Nanobody designs against a DUF3168 domain-containing protein

The target is a DUF3168 domain-containing protein, with the sequence: MIDILNKIYSVLKDDEKLMKILDVKNVKFNDYPDVKDITKPYVVLDDFDDPIPEVHYDGKRAAYSYIVQVDVFVKANADYNARLRRNEISQRISDLLWKELKAGQVSNLGNEYNKEFALYRSTRRYEAIFYEEEN

The starting nanobody and first baseline, numbered sequentially like the target: QVQLQESGGGLVQAGGSLRLSCAASGRTDGIRRMAWFRQTPGKEREFVAAIFMVSDIALYADSVKGRLTISRGNAKNTVSLQMNVLKPDDTAVYYCAANQSLRRSDYEYWGQGTQVTVSS

All structures and effects on binding described here are computed, not measured.

The binder variant A58Y+L59I shows a predicted loss in affinity. In the baseline, CDR2 residue L59 rests against the target's E54, V55, A63 and Y131, while A58 only grazes Y131. The variant cannot be placed reliably, so either the bulky tyrosine or the reshaped side chain at 59 could be responsible.

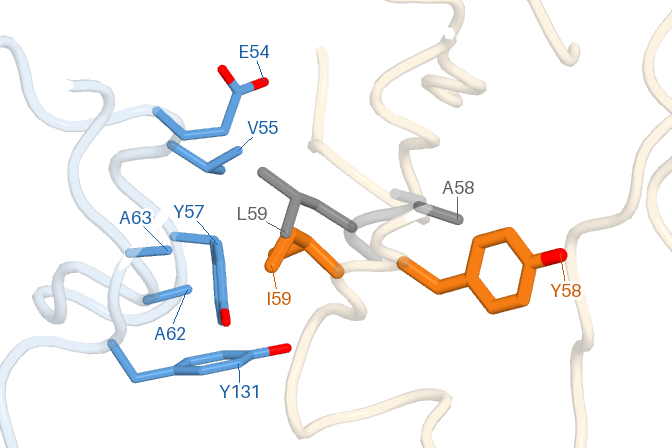
L59I+A58Y near target V55, A63 and Y131, with old side chains gray, new ones orange and target residues blue. Dashes in these pictures mark polar contacts in a single prediction; the text goes by what most predictions agree on, which may be fewer bonds.

For R32I+F52I+L102I, the predicted binding verdict is strongly unfavorable, and no dependable complex emerges. CDR1 residue R32 forms salt bridges with target E54 and E127, which isoleucine cannot do. The design also alters F52 in CDR2, which lies against target E54, E127 and I129, and L102 in CDR3, which meets target I67 and V106.

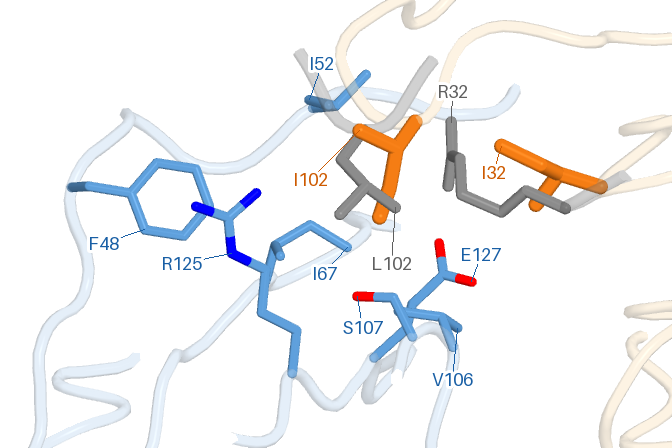
L102I+R32I beside target I67, V106 and E127.

R103V+Y107F is predicted to make the nanobody bind better, and becomes the baseline. In CDR3, R103 gives up contact with target F48 and a salt bridge to D49, leaving a valine that just brushes target D49 and I52. Neither residue at binder position 107 holds a steady contact. The contacts do not explain the gain, but that salt bridge appears dispensable.

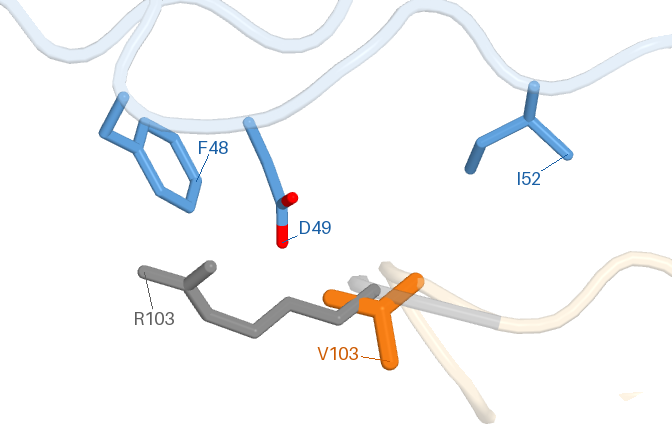
R103V beside target F48, D49 and I52.

The model suggests that R32H+R104W hinders recognition of the target. Histidine, shorter and mostly uncharged, loses R32's salt bridges to target E54 and E127, while tryptophan loses R104's faint contact with target I52. The binder shifts, gaining contacts at L102 and F107 but pulling its R33 and F52 off target E54. Weaker charge pairing is a plausible cause.

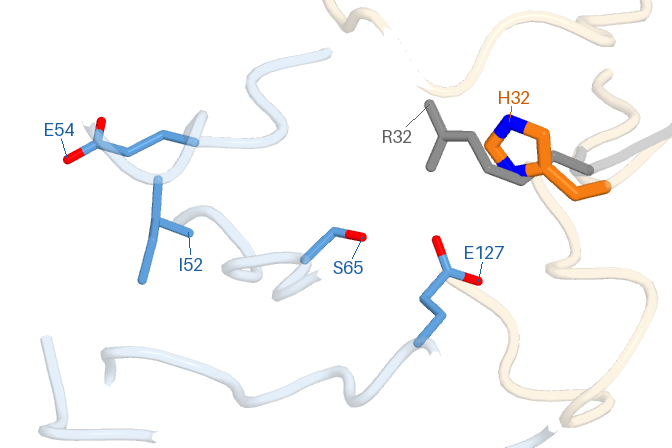
R32H near target E54, S65 and E127.

The S55N+R104S variant is predicted to bind less tightly than the baseline. In CDR2, N55 keeps serine's contact with target W98 and adds a hydrogen bond to the backbone of target K102. Binder position 104 still only skims target I52, and binder S105 gains a hydrogen bond to the target's P53 backbone. These contacts do not account for the loss.

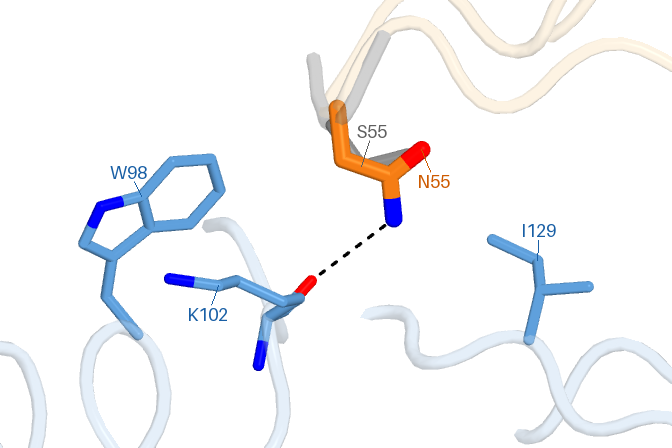
S55N beside target W98, K102 and I129.

Variant I57Y+S105G shows a large predicted loss in affinity, with no trustworthy placement. I57 in CDR2 leans on target I129, and S105 in CDR3 lightly meets target I52 and P53. The aromatic ring may fit poorly, or glycine may loosen the loop.

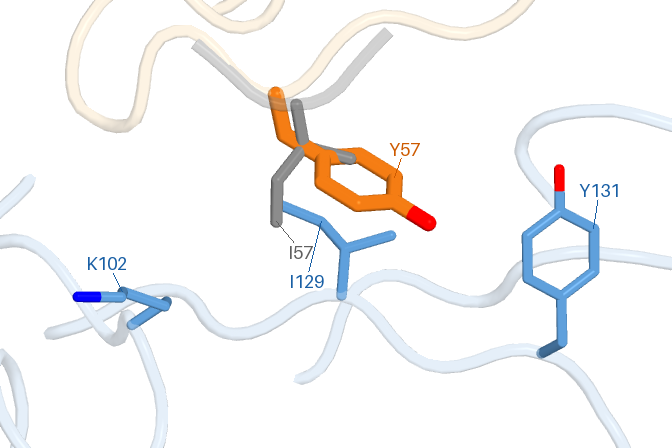
I57Y near target K102, I129 and Y131.

For S55R+L102G, the computed verdict is strongly unfavorable, and the binding mode is uncertain. A long, charged side chain replaces the small serine against target W98, while glycine removes the leucine that covers target V106. Both crowding and lost hydrophobic contact are possible.

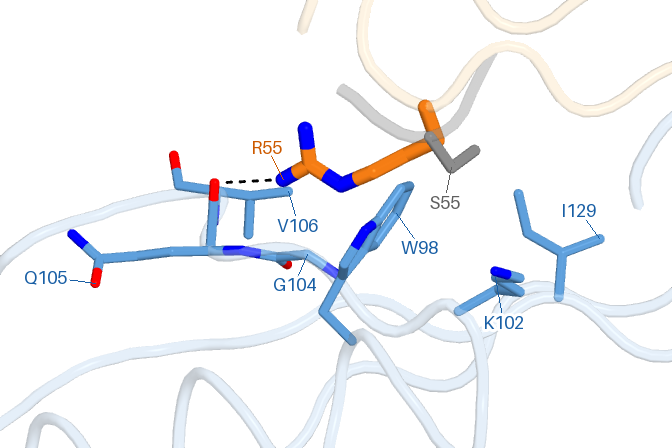
S55R near target W98, K102 and G104.

R33S+L102S+V103H is expected to make binding much worse, and yields no reliable complex. Serine can replace neither the salt bridge from R33 in CDR1 to target E54 nor L102's nonpolar contact with target V106. Histidine also enlarges position 103, beside target D49 and I52, so the cause remains open.

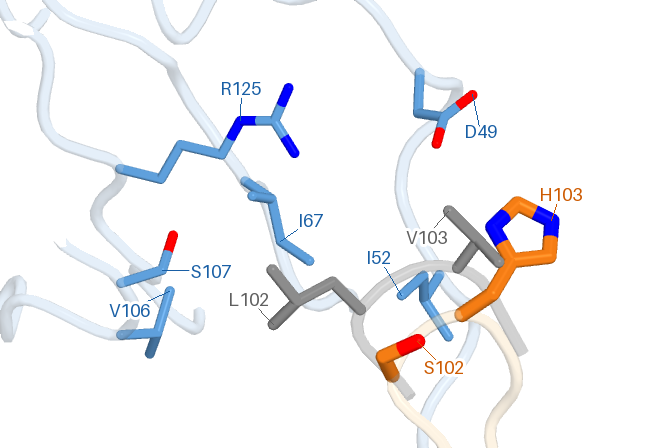
L102S+V103H near target D49, I52 and V106.

The model suggests that R33N+V54H+I57Y severely hinders recognition, leaving the binder's position unresolved. R33's charge pairing with target E54 is removed, and rings replace two aliphatic CDR2 residues: V54, against target G104 and V106, and I57, against target I129. Both designs containing I57Y fare badly, though neither isolates it.

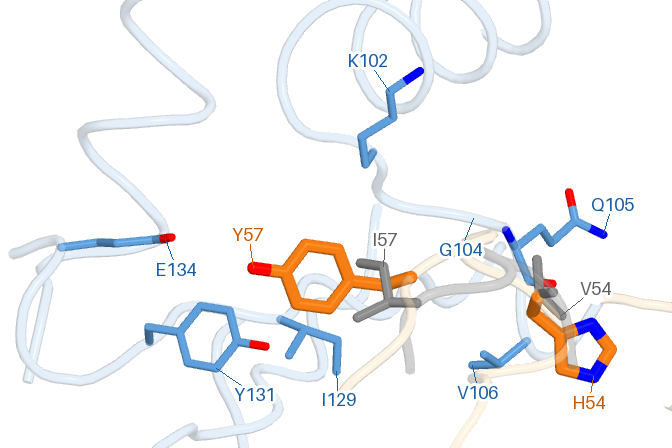
V54H+I57Y near target G104, V106 and I129.

The I57K variant is predicted to bind more tightly than the baseline, and is carried forward. Lysine keeps the contact with target I129, extends it to Y131 and hydrogen bonds to the I129 backbone. Its flexible carbon chain and polar tip seem to suit a strand offering both nonpolar side chains and an accessible backbone. Elsewhere, binder V103 and S105 engage target D49 and P53, while binder S55 and L59 ease away from target W98 and A63.

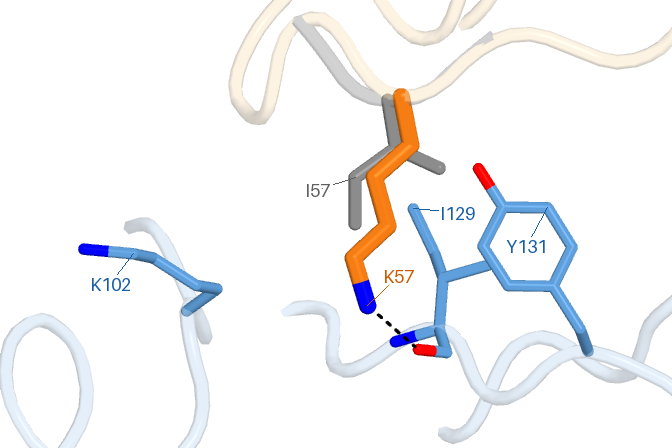
I57K beside target K102, I129 and Y131.

Variant F52Y shows a large predicted loss in affinity and cannot be positioned with confidence. The baseline phenylalanine sits against target E54, E127 and I129. Tyrosine adds only a hydroxyl, which suggests that the site has little room or no suitable partner for it.

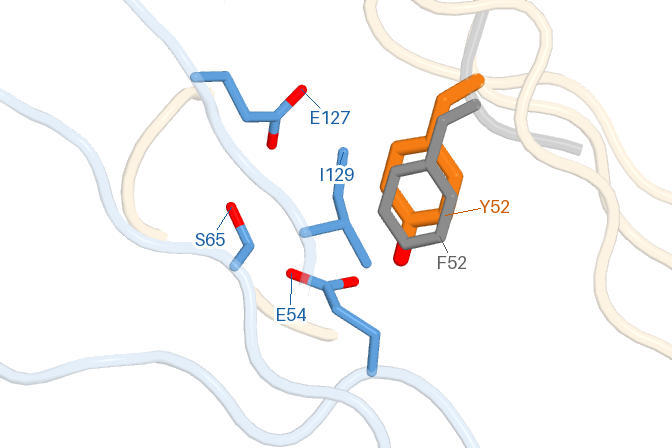
F52Y among target E54, E127 and I129.

For F52G, the predicted verdict is strongly unfavorable, again without a dependable complex. Glycine removes the whole ring from the same target surface and makes CDR2 more flexible. The site apparently needs filling, as well as being sensitive to extra size.

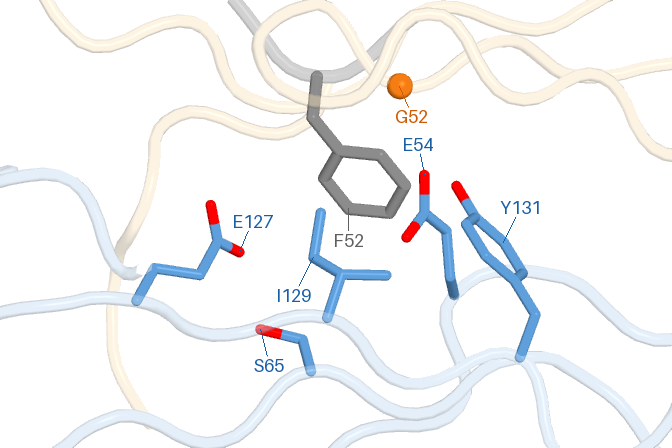
F52G near target E54, E127 and I129.

V54I+S55V is predicted to make binding much worse. Isoleucine keeps valine's contacts with target G104 and V106, and the new valine at 55 sits more firmly against target W98. Binder L59 gains contacts, but R33, V103 and S105 lose interactions with target E54, D49 and P53, respectively. Added bulk in CDR2 may disturb the fit of the other loops.

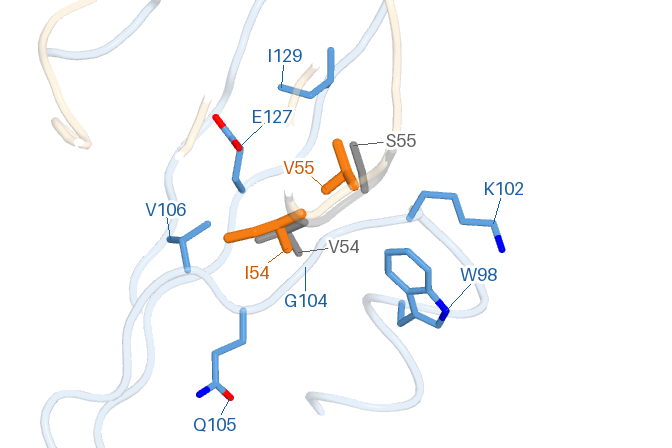
V54I+S55V beside target W98, G104 and V106.

The model suggests that F52L severely hinders recognition, with no convincing placement. Leucine is hydrophobic but lacks the flat ring that lies across target E54, E127 and I129. Together with the tyrosine and glycine results, this points to a need for phenylalanine's particular shape and nonpolar character.

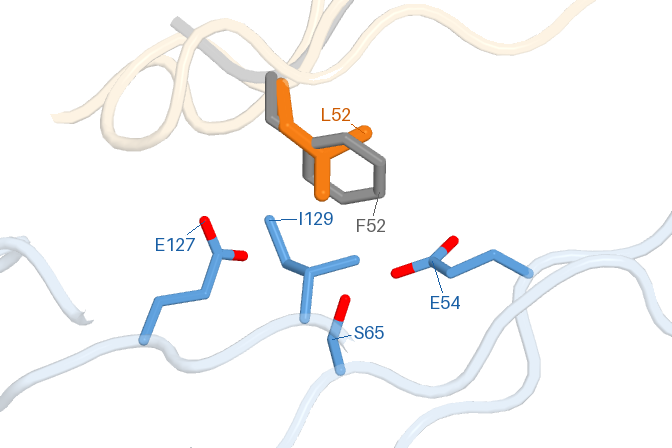
F52L laid onto the earlier design's pose, near target E54, E127 and I129.

The S55N+A58T+L102I variant is expected to bind far less tightly than the baseline. N55 meets target W98 and hydrogen bonds to the K102 backbone, while T58 retains alanine's backbone hydrogen bond to target Y131. Position 102 trades target I67 and V106 for R125. The binder shifts, gaining a salt bridge from framework D62 to target K60 but losing R32's salt bridge and R33's close contact with target E54.

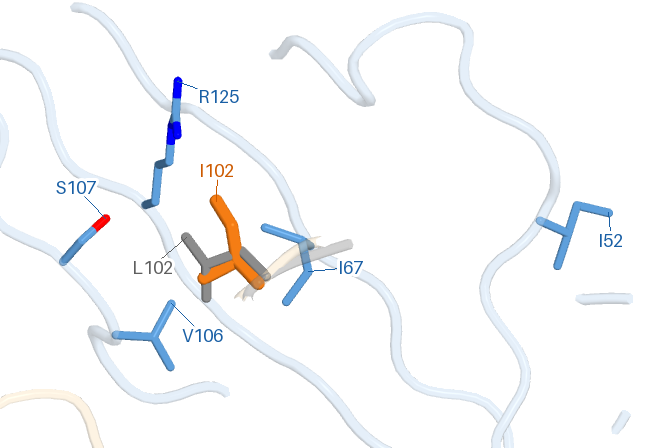
L102I near target I67, V106 and R125.

Variant V103I shows a predicted loss in affinity. Valine sits against target D49 in the baseline, whereas isoleucine only grazes D49 and I52. The larger side chain seems to settle less well beside this acidic residue.

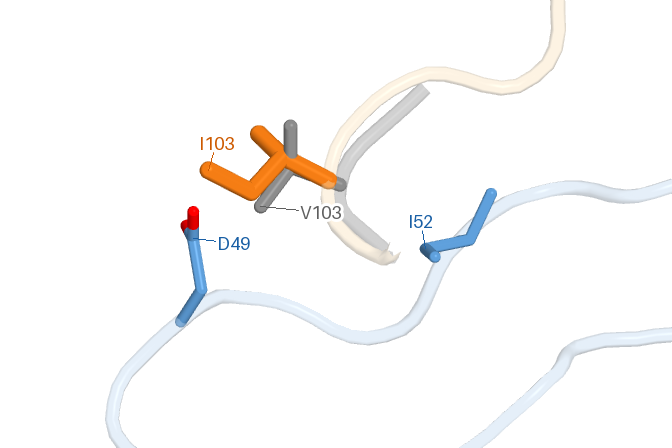
V103I beside target D49 and I52.

For S55N+A58T+N99L, the predicted verdict is favorable, and the design becomes the baseline. N55 again engages target W98 and the K102 backbone, and T58 keeps the backbone bond to target Y131. Position 99 in CDR3 has no steady target contact before or after. As the binder shifts, R32 and R33 lose contacts with target E54, but R33 reaches target V55, framework F47 makes a backbone hydrogen bond with target D58, and K57 forms a salt bridge with target E134. This design differs from S55N+A58T+L102I only at 99 and 102, so keeping L102, an indirect effect of L99, or both probably explain the contrast.

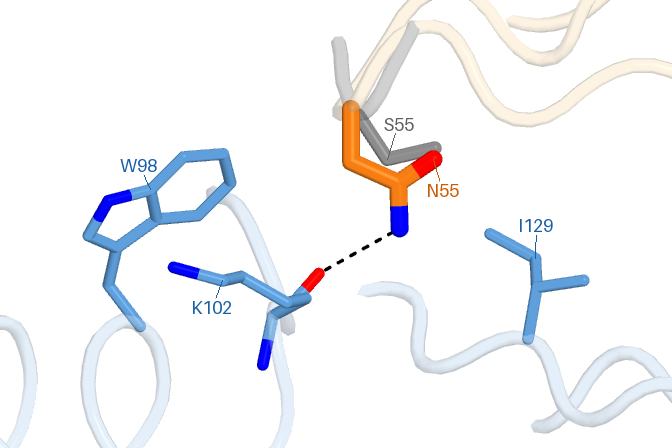
S55N beside target W98, K102 and I129.

N55R+T58D is expected to make binding much worse, and gives no reliable complex. Arginine replaces the compact asparagine at target W98 and K102, and aspartate adds a charge where the binder's backbone bonds to target Y131. Either could disrupt CDR2, and arginine at 55 has appeared only in poorly rated designs.

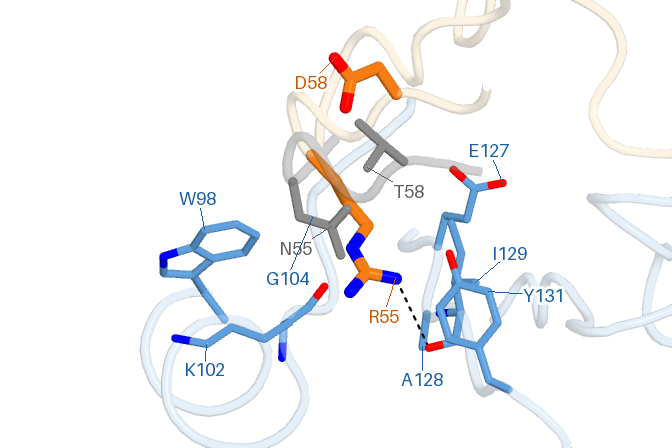
N55R+T58D near target W98, K102 and Y131.

The best design carries S55N+I57K+A58T+N99L+R103V+Y107F. It is predicted to bind far better than the starting nanobody, with a confidently modelled interface.

Its sequence is: QVQLQESGGGLVQAGGSLRLSCAASGRTDGIRRMAWFRQTPGKEREFVAAIFMVNDKTLYADSVKGRLTISRGNAKNTVSLQMNVLKPDDTAVYYCAALQSLVRSDFEYWGQGTQVTVSS

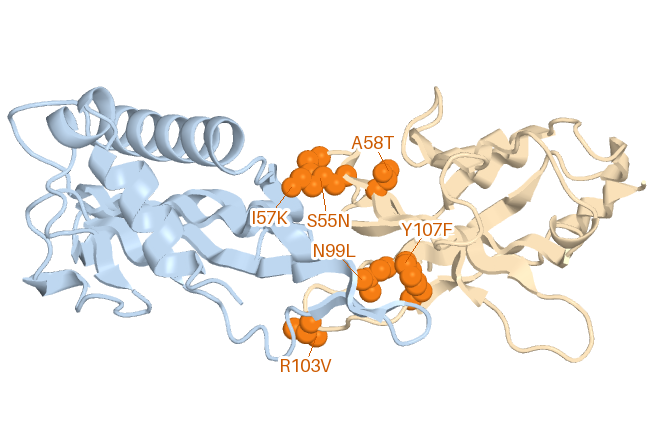
The final complex, with the target pale blue, the binder pale orange and side chains that differ from the start as orange spheres.

The predictions favor a binder that fits CDR2 closely against the target strand carrying I129 and Y131. The clearest preferences, each isolated by single replacements, are phenylalanine at binder position 52, lysine over isoleucine at 57, and valine over isoleucine at 103. In the final model, F52 covers target I129, while K57 combines nonpolar contact, a hydrogen bond to the target backbone and a salt bridge to target E134.

The remaining preferences rest on combined replacements and modelled contacts. They favor arginines at binder positions 32 and 33 to pair with target E127, compact side chains at 54 and 55 against target G104 and W98, and a small, uncharged residue at 58. Leucine suits 59, against target Y57, A62, A63 and Y131, and also 102, against target V106 and R125. Binder F47 and F107 add aromatic contact with target Y57, and binder D62 pairs with target K60. The models argue against replacing F52 and, less firmly, against removing the CDR1 arginines, changing L102 or crowding CDR2 with bulky side chains at 54, 55 and 58 or tyrosine at 57.